User: Methionine stands out at this site on the copper-binding protein from Azospira inquinata, recurring in both strands and loops. How does this nanobody meet it?

Target: MSPIPIAGQGTVPAESEAPAIPALIRKVDIAKARVMLTHAPVPSLHMSAMTMYFPVKDPAQLQGLKPGMKVQVVFSEREGRVEVAGIRAEE

Starting nanobody: QVQLVESGGGLVQPGRSLRLSCAASGYVIRLFTLAWYRQAPGKQRELVASISVGGSTNYADSVKGRFTISRDNGKNTVYLQMNSLKPEDTAVYYCNVEGSIYWGQGTQVTVSS

Modelled complex:
Amino acid sequence: MSPIPIAGQGTVPAESEAPAIPALIRKVDIAKARVMLTHAPVPSLHMSAMTMYFPVKDPAQLQGLKPGMKVQVVFSEREGRVEVAGIRAEE
Amino acid sequence: QVQLVESGGGLVQPGRSLRLSCAASGYVIRLFTLAWYRQAPGKQRELVASISVGGSTNYADSVKGRFTISRDNGKNTVYLQMNSLKPEDTAVYYCNVEGSIYWGQGTQVTVSS
């Protein structure tokens, strides 16, 4: 329902969540906290569909992920570099 | 589509200079570490130089003081300035973005009398 439009009260603007991007896991590197993804284009970061390793913000998110799984990924930019902010398997 | 195009190689005499370029498309290089590698016939590809997102550089010992890596994020291009070239620098030179699977065709550098 439409909010009372108070900044910070569960309303409001659209916004701040980057969209989830479909991807296929190619490799998981737990030791280095990174995952190789073949991902759909990421317009907000001006990235074409591509395959490369990305660091993962929270390494616990890699638990249970395996090559061949289809996932939904949220990318973010932190300190000038791209990372996986969230990743979950599709069912 | 991701593409890397190296250029600027050639045949030169020892002691001369060359400047290599690598134009990237399909992603914005400012967000990634970039590197130059080289591969001589019959040898494994070796790292020559890298430049981080923050601008820190690293060089193979064999090229320190002679080669300089740089980047122009506005042109989406990485460079390798190669001075005081020696015959042992003869190789195909490739650029690569750290962690990616993409390689270009490379550019040949031949240093010979």

Model: All structures and outcomes here are computed predictions, and real binding may differ. Numbering runs sequentially along each chain, with no antibody scheme.

The target's Met50 lies against the binder's Val2, Tyr27 and Tyr102, and its Met52 against the binder's Phe32 and Val97. Of the binding loops, CDR1 reaches target His46, Ser48, Glu77 and Val82, CDR2 touches target Gly80, and CDR3 runs along the target strand bearing Thr51 and Tyr53. Each mutant is compared with the baseline, the best binder so far.

User: Does Gly26Tyr+Phe32Lys improve recognition of the target?

Model: No, predicted recognition is far worse, and the baseline stays. In CDR1, Gly26 hydrogen-bonds through its backbone to target Ser48, while Phe32 rests on target Met52 and Val82. The mutant cannot be placed reliably. Tyrosine may crowd the loop, and lysine brings charge to a nonpolar patch, so either could be responsible.

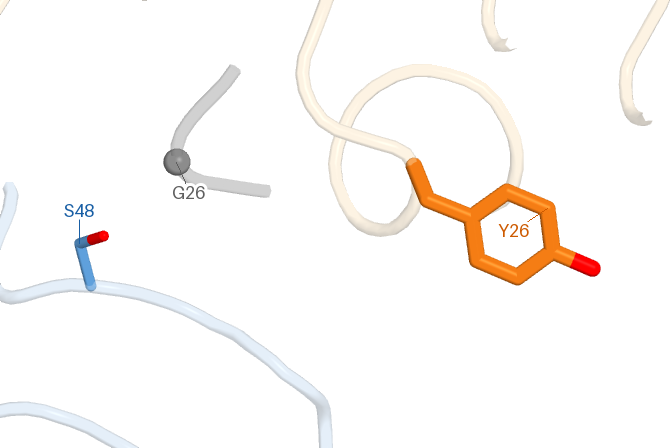
Gly26Tyr near target Ser48, overlaid on the baseline pose, with the old residue gray, the new one orange and the target blue. These views use one predicted model apiece and draw its polar contacts as dashes; the text goes by what most predictions agree on, which may be fewer bonds.

User: Is binding lower or higher after Leu31His+Val53Trp?

Model: Higher, by prediction, and this becomes the baseline. In CDR1, His31 keeps leucine's contacts with target Glu77 and Val82 and adds a hydrogen bond to the backbone of target Gly80. In CDR2, Trp53 covers target Gly80 and Arg81, where valine reaches only Gly80. Binder Phe32 also gains target Met47. Together these gains seem to outweigh losing the hydrogen bond from binder Gln1 to target Ser48 and the salt bridge from binder Arg30 to target Glu77.

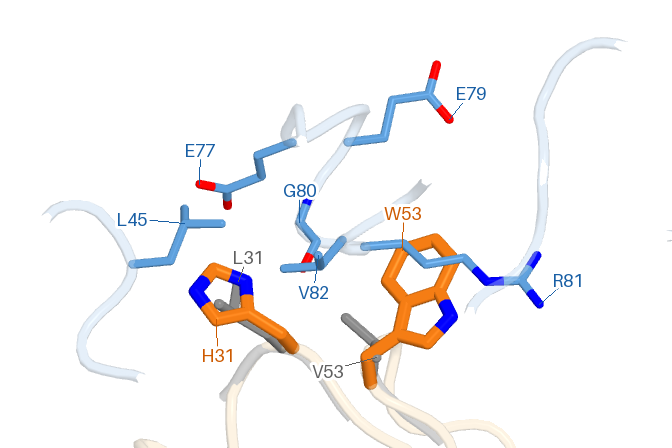
Leu31His+Val53Trp with target Glu77, Gly80, Arg81 and Val82.

User: Does His31Leu+Gly99Tyr bind more tightly or more loosely than the baseline?

Model: Far more loosely, as modelled. Leucine cannot make His31's side-chain hydrogen bond to target Gly80. Gly99, in CDR3, pairs backbone to backbone with target Tyr53, a close approach that a bulky ring may obstruct. No dependable pose emerges to confirm either explanation.

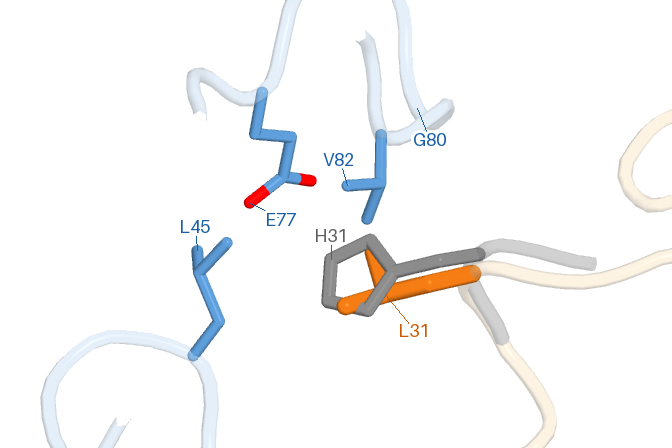
His31Leu with target Leu45, Glu77, Gly80 and Val82.

User: Does Ser52Thr+Gly54Arg confer better recognition?

Model: Yes, predicted recognition improves, and both CDR2 substitutions carry forward. Binder position 52 has no steady contact as serine or threonine. Gly54 has none either, but Arg54 forms a salt bridge with Glu79 in a target loop. That charge pairing is the likelier cause, although neither substitution is tested alone.

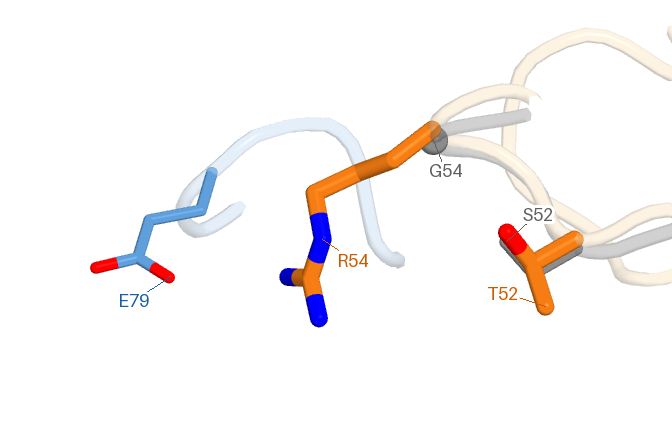
Ser52Thr+Gly54Arg with target Glu79.

User: Is binding lower or higher with Phe32Val+Ile101His?

Model: It is expected to be much lower. In the baseline, Phe32 nestles among target Met52, Phe54 and Val82. Ile101, in CDR3, touches target Met36 and Thr51 and shares a backbone hydrogen bond with the latter. The mutant's placement is uncertain, but valine is probably too short to fill the ring's space, and histidine may suit isoleucine's spot poorly.

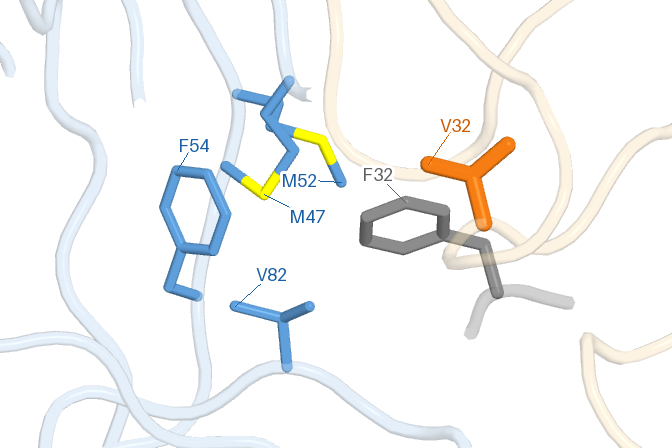
Phe32Val with target Met47, Met52, Phe54 and Val82.

User: Does Gly26Ser+Gly99Pro hold the target more tightly or more loosely?

Model: Much more loosely, in the prediction. Both glycines bond through their backbones, Gly26 to target Ser48 and Gly99 to target Tyr53, and the mutant finds no convincing pose. Proline lacks an amide hydrogen and restricts the backbone, which could break the strand pairing. Even serine might disturb a turn suited to glycine.

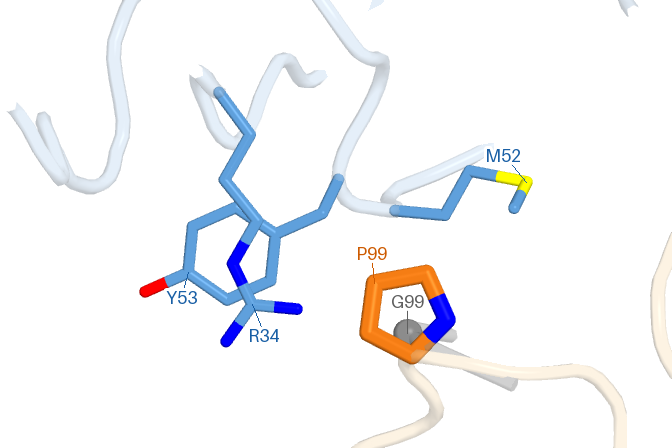
Gly99Pro overlaid on the baseline pose, with target Arg34, Met52 and Tyr53.

User: Does Tyr27Trp+Tyr102Arg improve recognition?

Model: No, modelled recognition worsens greatly. Tyr27, in CDR1, lies against target Met47 and Met50, whereas tryptophan only grazes target His46 and Met47. Tyr102, in CDR3, rests on target Met50 and Thr51 and hydrogen-bonds to the Thr51 backbone. Arginine makes no lasting contact, and binder Ile101 loses its backbone bond to target Thr51. Losing both rings' contact with Met50 plausibly hurts, since methionine fits well against aromatic faces.

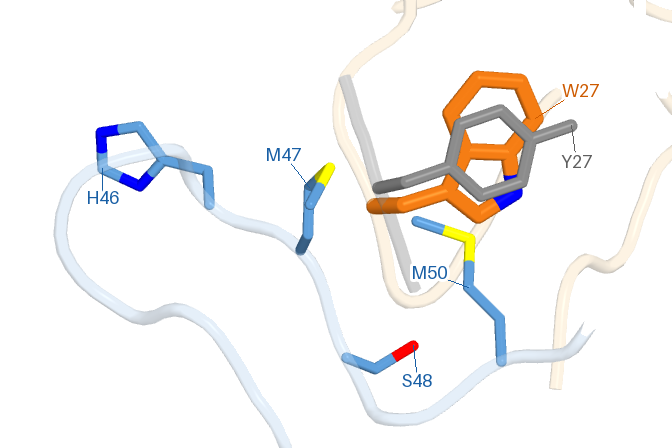
Tyr27Trp with target His46, Met47, Ser48 and Met50.

User: Is binding lower or higher after His31Tyr+Tyr102Gln?

Model: Far lower, as computed. Tyr31 retains target Glu77 and Val82 and adds Leu45, but lacks histidine's bond to Gly80. Gln102 keeps none of tyrosine's hold on target Met50 and Thr51. Binder Phe32 also loses target Val82, and binder Ile101 loses target Thr51, suggesting that the wider interface loosens.

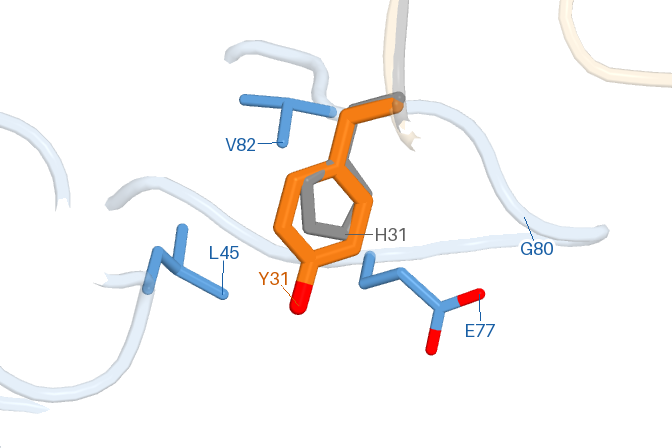
His31Tyr with target Leu45, Glu77, Gly80 and Val82.

User: Is Glu98Ser+Tyr102Arg a tighter or looser binder than the baseline?

Model: A far looser one, by prediction. Glu98, in CDR3, only brushes target Met52, so Tyr102 has more to lose in its contacts with target Met50 and Thr51. That makes arginine the stronger suspect, though the mutant has no trustworthy pose and serine may contribute.

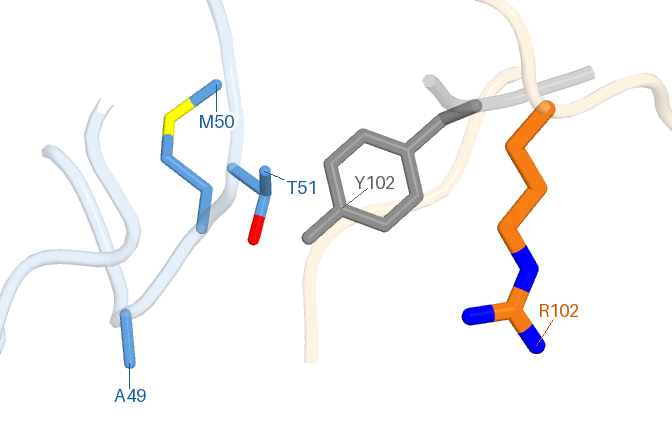
Tyr102Arg overlaid on the baseline pose, with target Ala49, Met50 and Thr51.

User: Does His31Leu+Trp53Thr give better recognition?

Model: No, predicted recognition worsens. Leu31 touches target Leu45, Glu77 and Val82 but gives up the bond to Gly80. Thr53 touches target Gly80 and bonds to its backbone, yet lacks tryptophan's contact with target Arg81 and its bond to the Glu79 backbone. Binder Arg54 also loses its salt bridge to target Glu79, so the larger rings may help align this region.

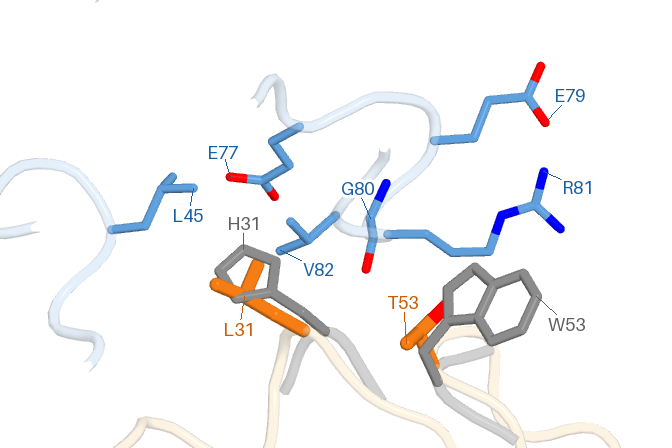
His31Leu+Trp53Thr with target Leu45, Glu77, Glu79, Gly80, Arg81 and Val82.

User: Is binding lower or higher after Leu34Met?

Model: Predicted binding is higher, and Met34 joins the baseline. This CDR1 position has no steady target contact before or after. Meanwhile, binder Tyr27 loses target Met47 and binder Ile101 loses target Met36. The contacts do not explain the gain.

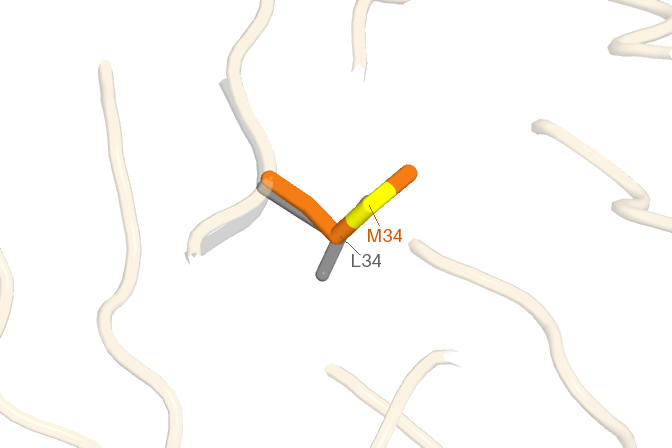
Leu34Met, with no target residue near enough to draw.

User: Does Trp53Ser+Tyr102Phe bind more tightly or more loosely?

Model: Far more loosely, as modelled. Serine is probably too small to replace Trp53 across target Glu79, Gly80 and Arg81. Phenylalanine preserves the ring that Tyr102 sets against target Met50 and Thr51, but drops the hydroxyl. With both changed and no reliable placement, the hydroxyl's own value stays unclear.

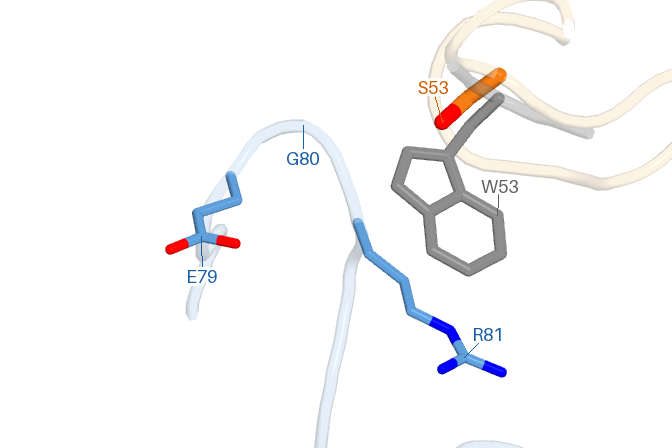
Trp53Ser overlaid on the baseline pose, with target Glu79, Gly80 and Arg81.

User: Does Ile101Met improve recognition?

Model: No, it is expected to be far worse. Both side chains touch target Thr51, so the contacts leave this unexplained. One possibility is that isoleucine, which branches next to the backbone, steadies an extended CDR3 better than flexible methionine.

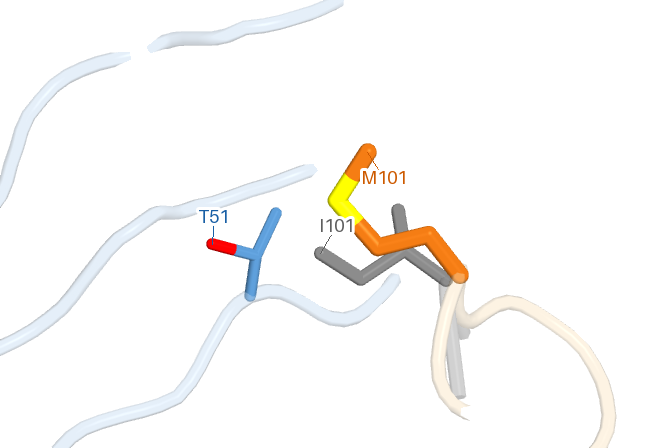
Ile101Met with target Thr51.

User: Is binding lower or higher with Phe32Met+Gly99Tyr?

Model: Much lower, in the prediction. Phe32 now sits among target Met47, Met52, Phe54 and Val82, and methionine, although nonpolar, lacks its broad, rigid face. Tyrosine may again hinder the backbone pairing of binder position 99 with target Tyr53. Where this mutant sits remains unresolved.

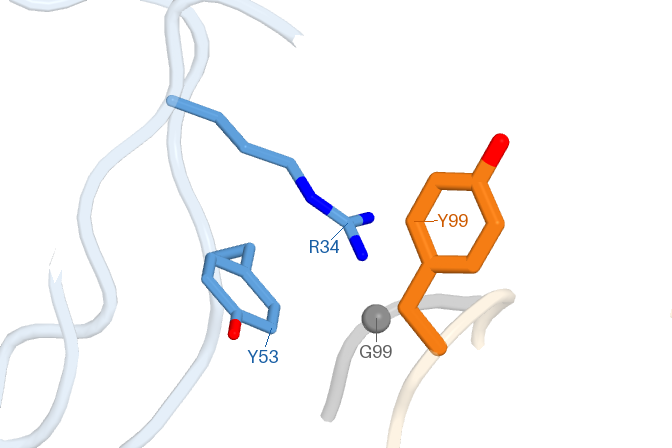
Gly99Tyr overlaid on the baseline pose, with target Arg34 and Tyr53.

User: Does Ile101Leu bind more tightly or more loosely than the baseline?

Model: Far more loosely, as computed. Leucine trades isoleucine's contact with target Thr51 for one with target Met36. The two side chains match in size and are similarly nonpolar, so shape appears to matter. Like methionine, leucine lacks the branch beside the backbone.

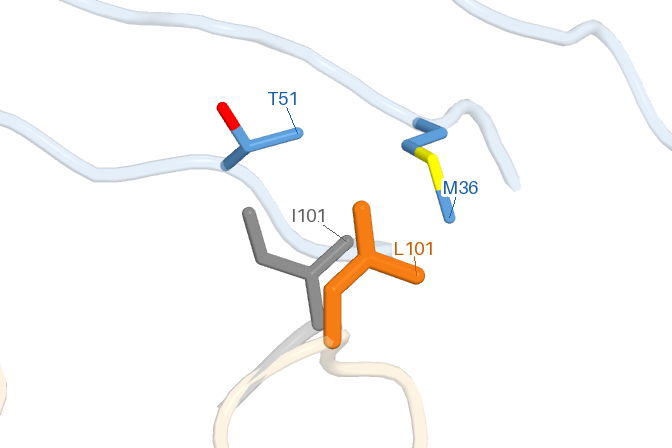
Ile101Leu with target Met36 and Thr51.

User: Does Gly26Leu+Tyr102Phe confer better recognition?

Model: No, predicted recognition falls sharply. Leucine may distort the turn where Gly26 bonds to target Ser48, while phenylalanine removes Tyr102's hydroxyl near target Met50 and Thr51. No credible pose results, and the two effects cannot be separated.

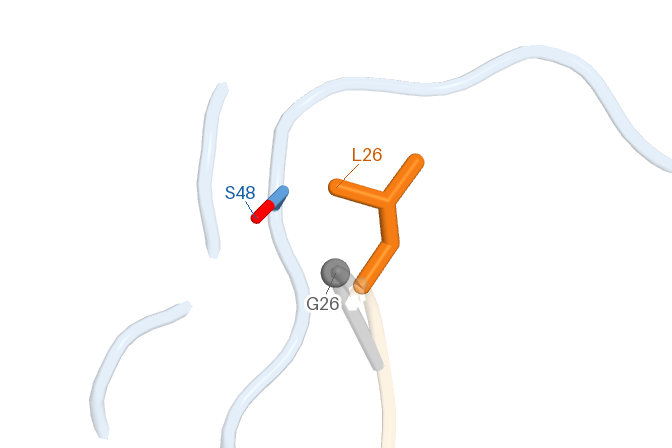
Gly26Leu with target Ser48.

User: Is binding lower or higher after His31Tyr+Tyr102Met?

Model: Far lower, by prediction. Tyr31 touches target Glu77, Arg81 and Val82 without histidine's bond to Gly80. Met102 merely skims target Thr51, giving up tyrosine's hydrogen bond there and its contact with Met50. Binder Ser100 loses target Met52 and binder Ile101 loses target Thr51, as though CDR3 is lifting from the strand.

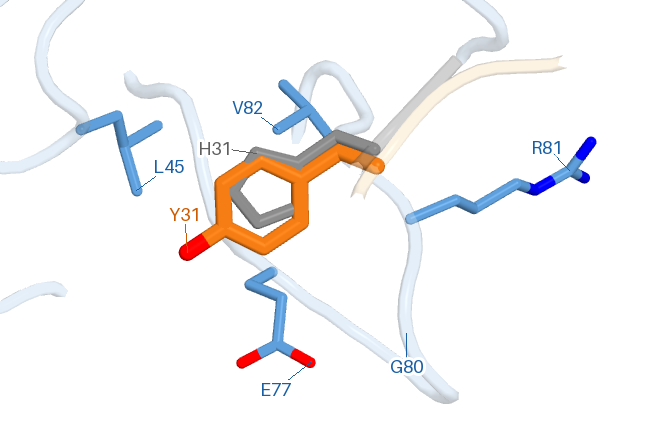
His31Tyr with target Leu45, Glu77, Gly80, Arg81 and Val82.

User: Does His31Asp+Phe32His bind more tightly or more loosely?

Model: Much more loosely, as modelled. Aspartate puts a negative charge where His31 meets target Glu77, inviting repulsion. Histidine puts a smaller, polar ring where Phe32 meets target Met47, Met52, Phe54 and Val82. Both explanations are inferences, since the mutant cannot be positioned with confidence.

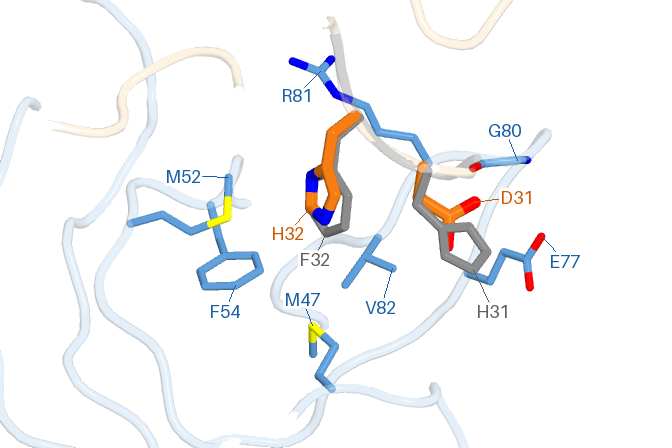
His31Asp+Phe32His overlaid on the baseline pose, with target Met47, Met52, Phe54, Glu77 and Val82.

User: Which design comes out best overall?

Model: The one carrying Leu31His+Leu34Met+Ser52Thr+Val53Trp+Gly54Arg. It is predicted to bind far better than the starting nanobody, and its interface is modelled with confidence.

Final nanobody: QVQLVESGGGLVQPGRSLRLSCAASGYVIRHFTMAWYRQAPGKQRELVASITWRGSTNYADSVKGRFTISRDNGKNTVYLQMNSLKPEDTAVYYCNVEGSIYWGQGTQVTVSS

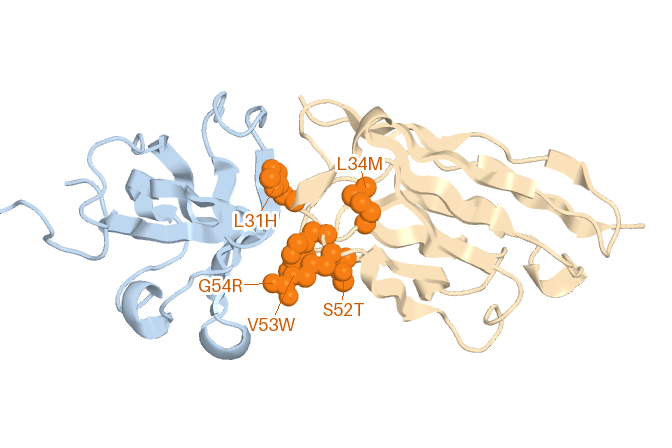
The final complex, with the target pale blue, the binder pale orange and side chains that differ from the start as orange spheres.

User: What does this target want from a binder?

Model: The predictions favor aromatic rings against its methionines: binder Phe32 in the patch around target Met52, and binder Tyr27 and Tyr102 on target Met50. They favor glycine at binder positions 26 and 99, where the backbone bonds to target Ser48 and Tyr53, and isoleucine at binder position 101 beside target Thr51.

Along the target's stretch from Glu77 to Val82, they favor side chains that combine close contact with polar bonds: the binder's His31 and Trp53, with Arg54 to pair with target Glu79. Binder Met34 helps without a steady contact, while Thr52 may simply be a passenger.

Only the preferences at binder positions 34 and 101 rest on single substitutions, and the rest are inferred from pairs. Within that limit, the predictions argue against replacing either contacting glycine, shrinking Phe32 or Trp53, putting charge on the nonpolar patch, or exchanging Tyr102 or Ile101, even for close chemical relatives.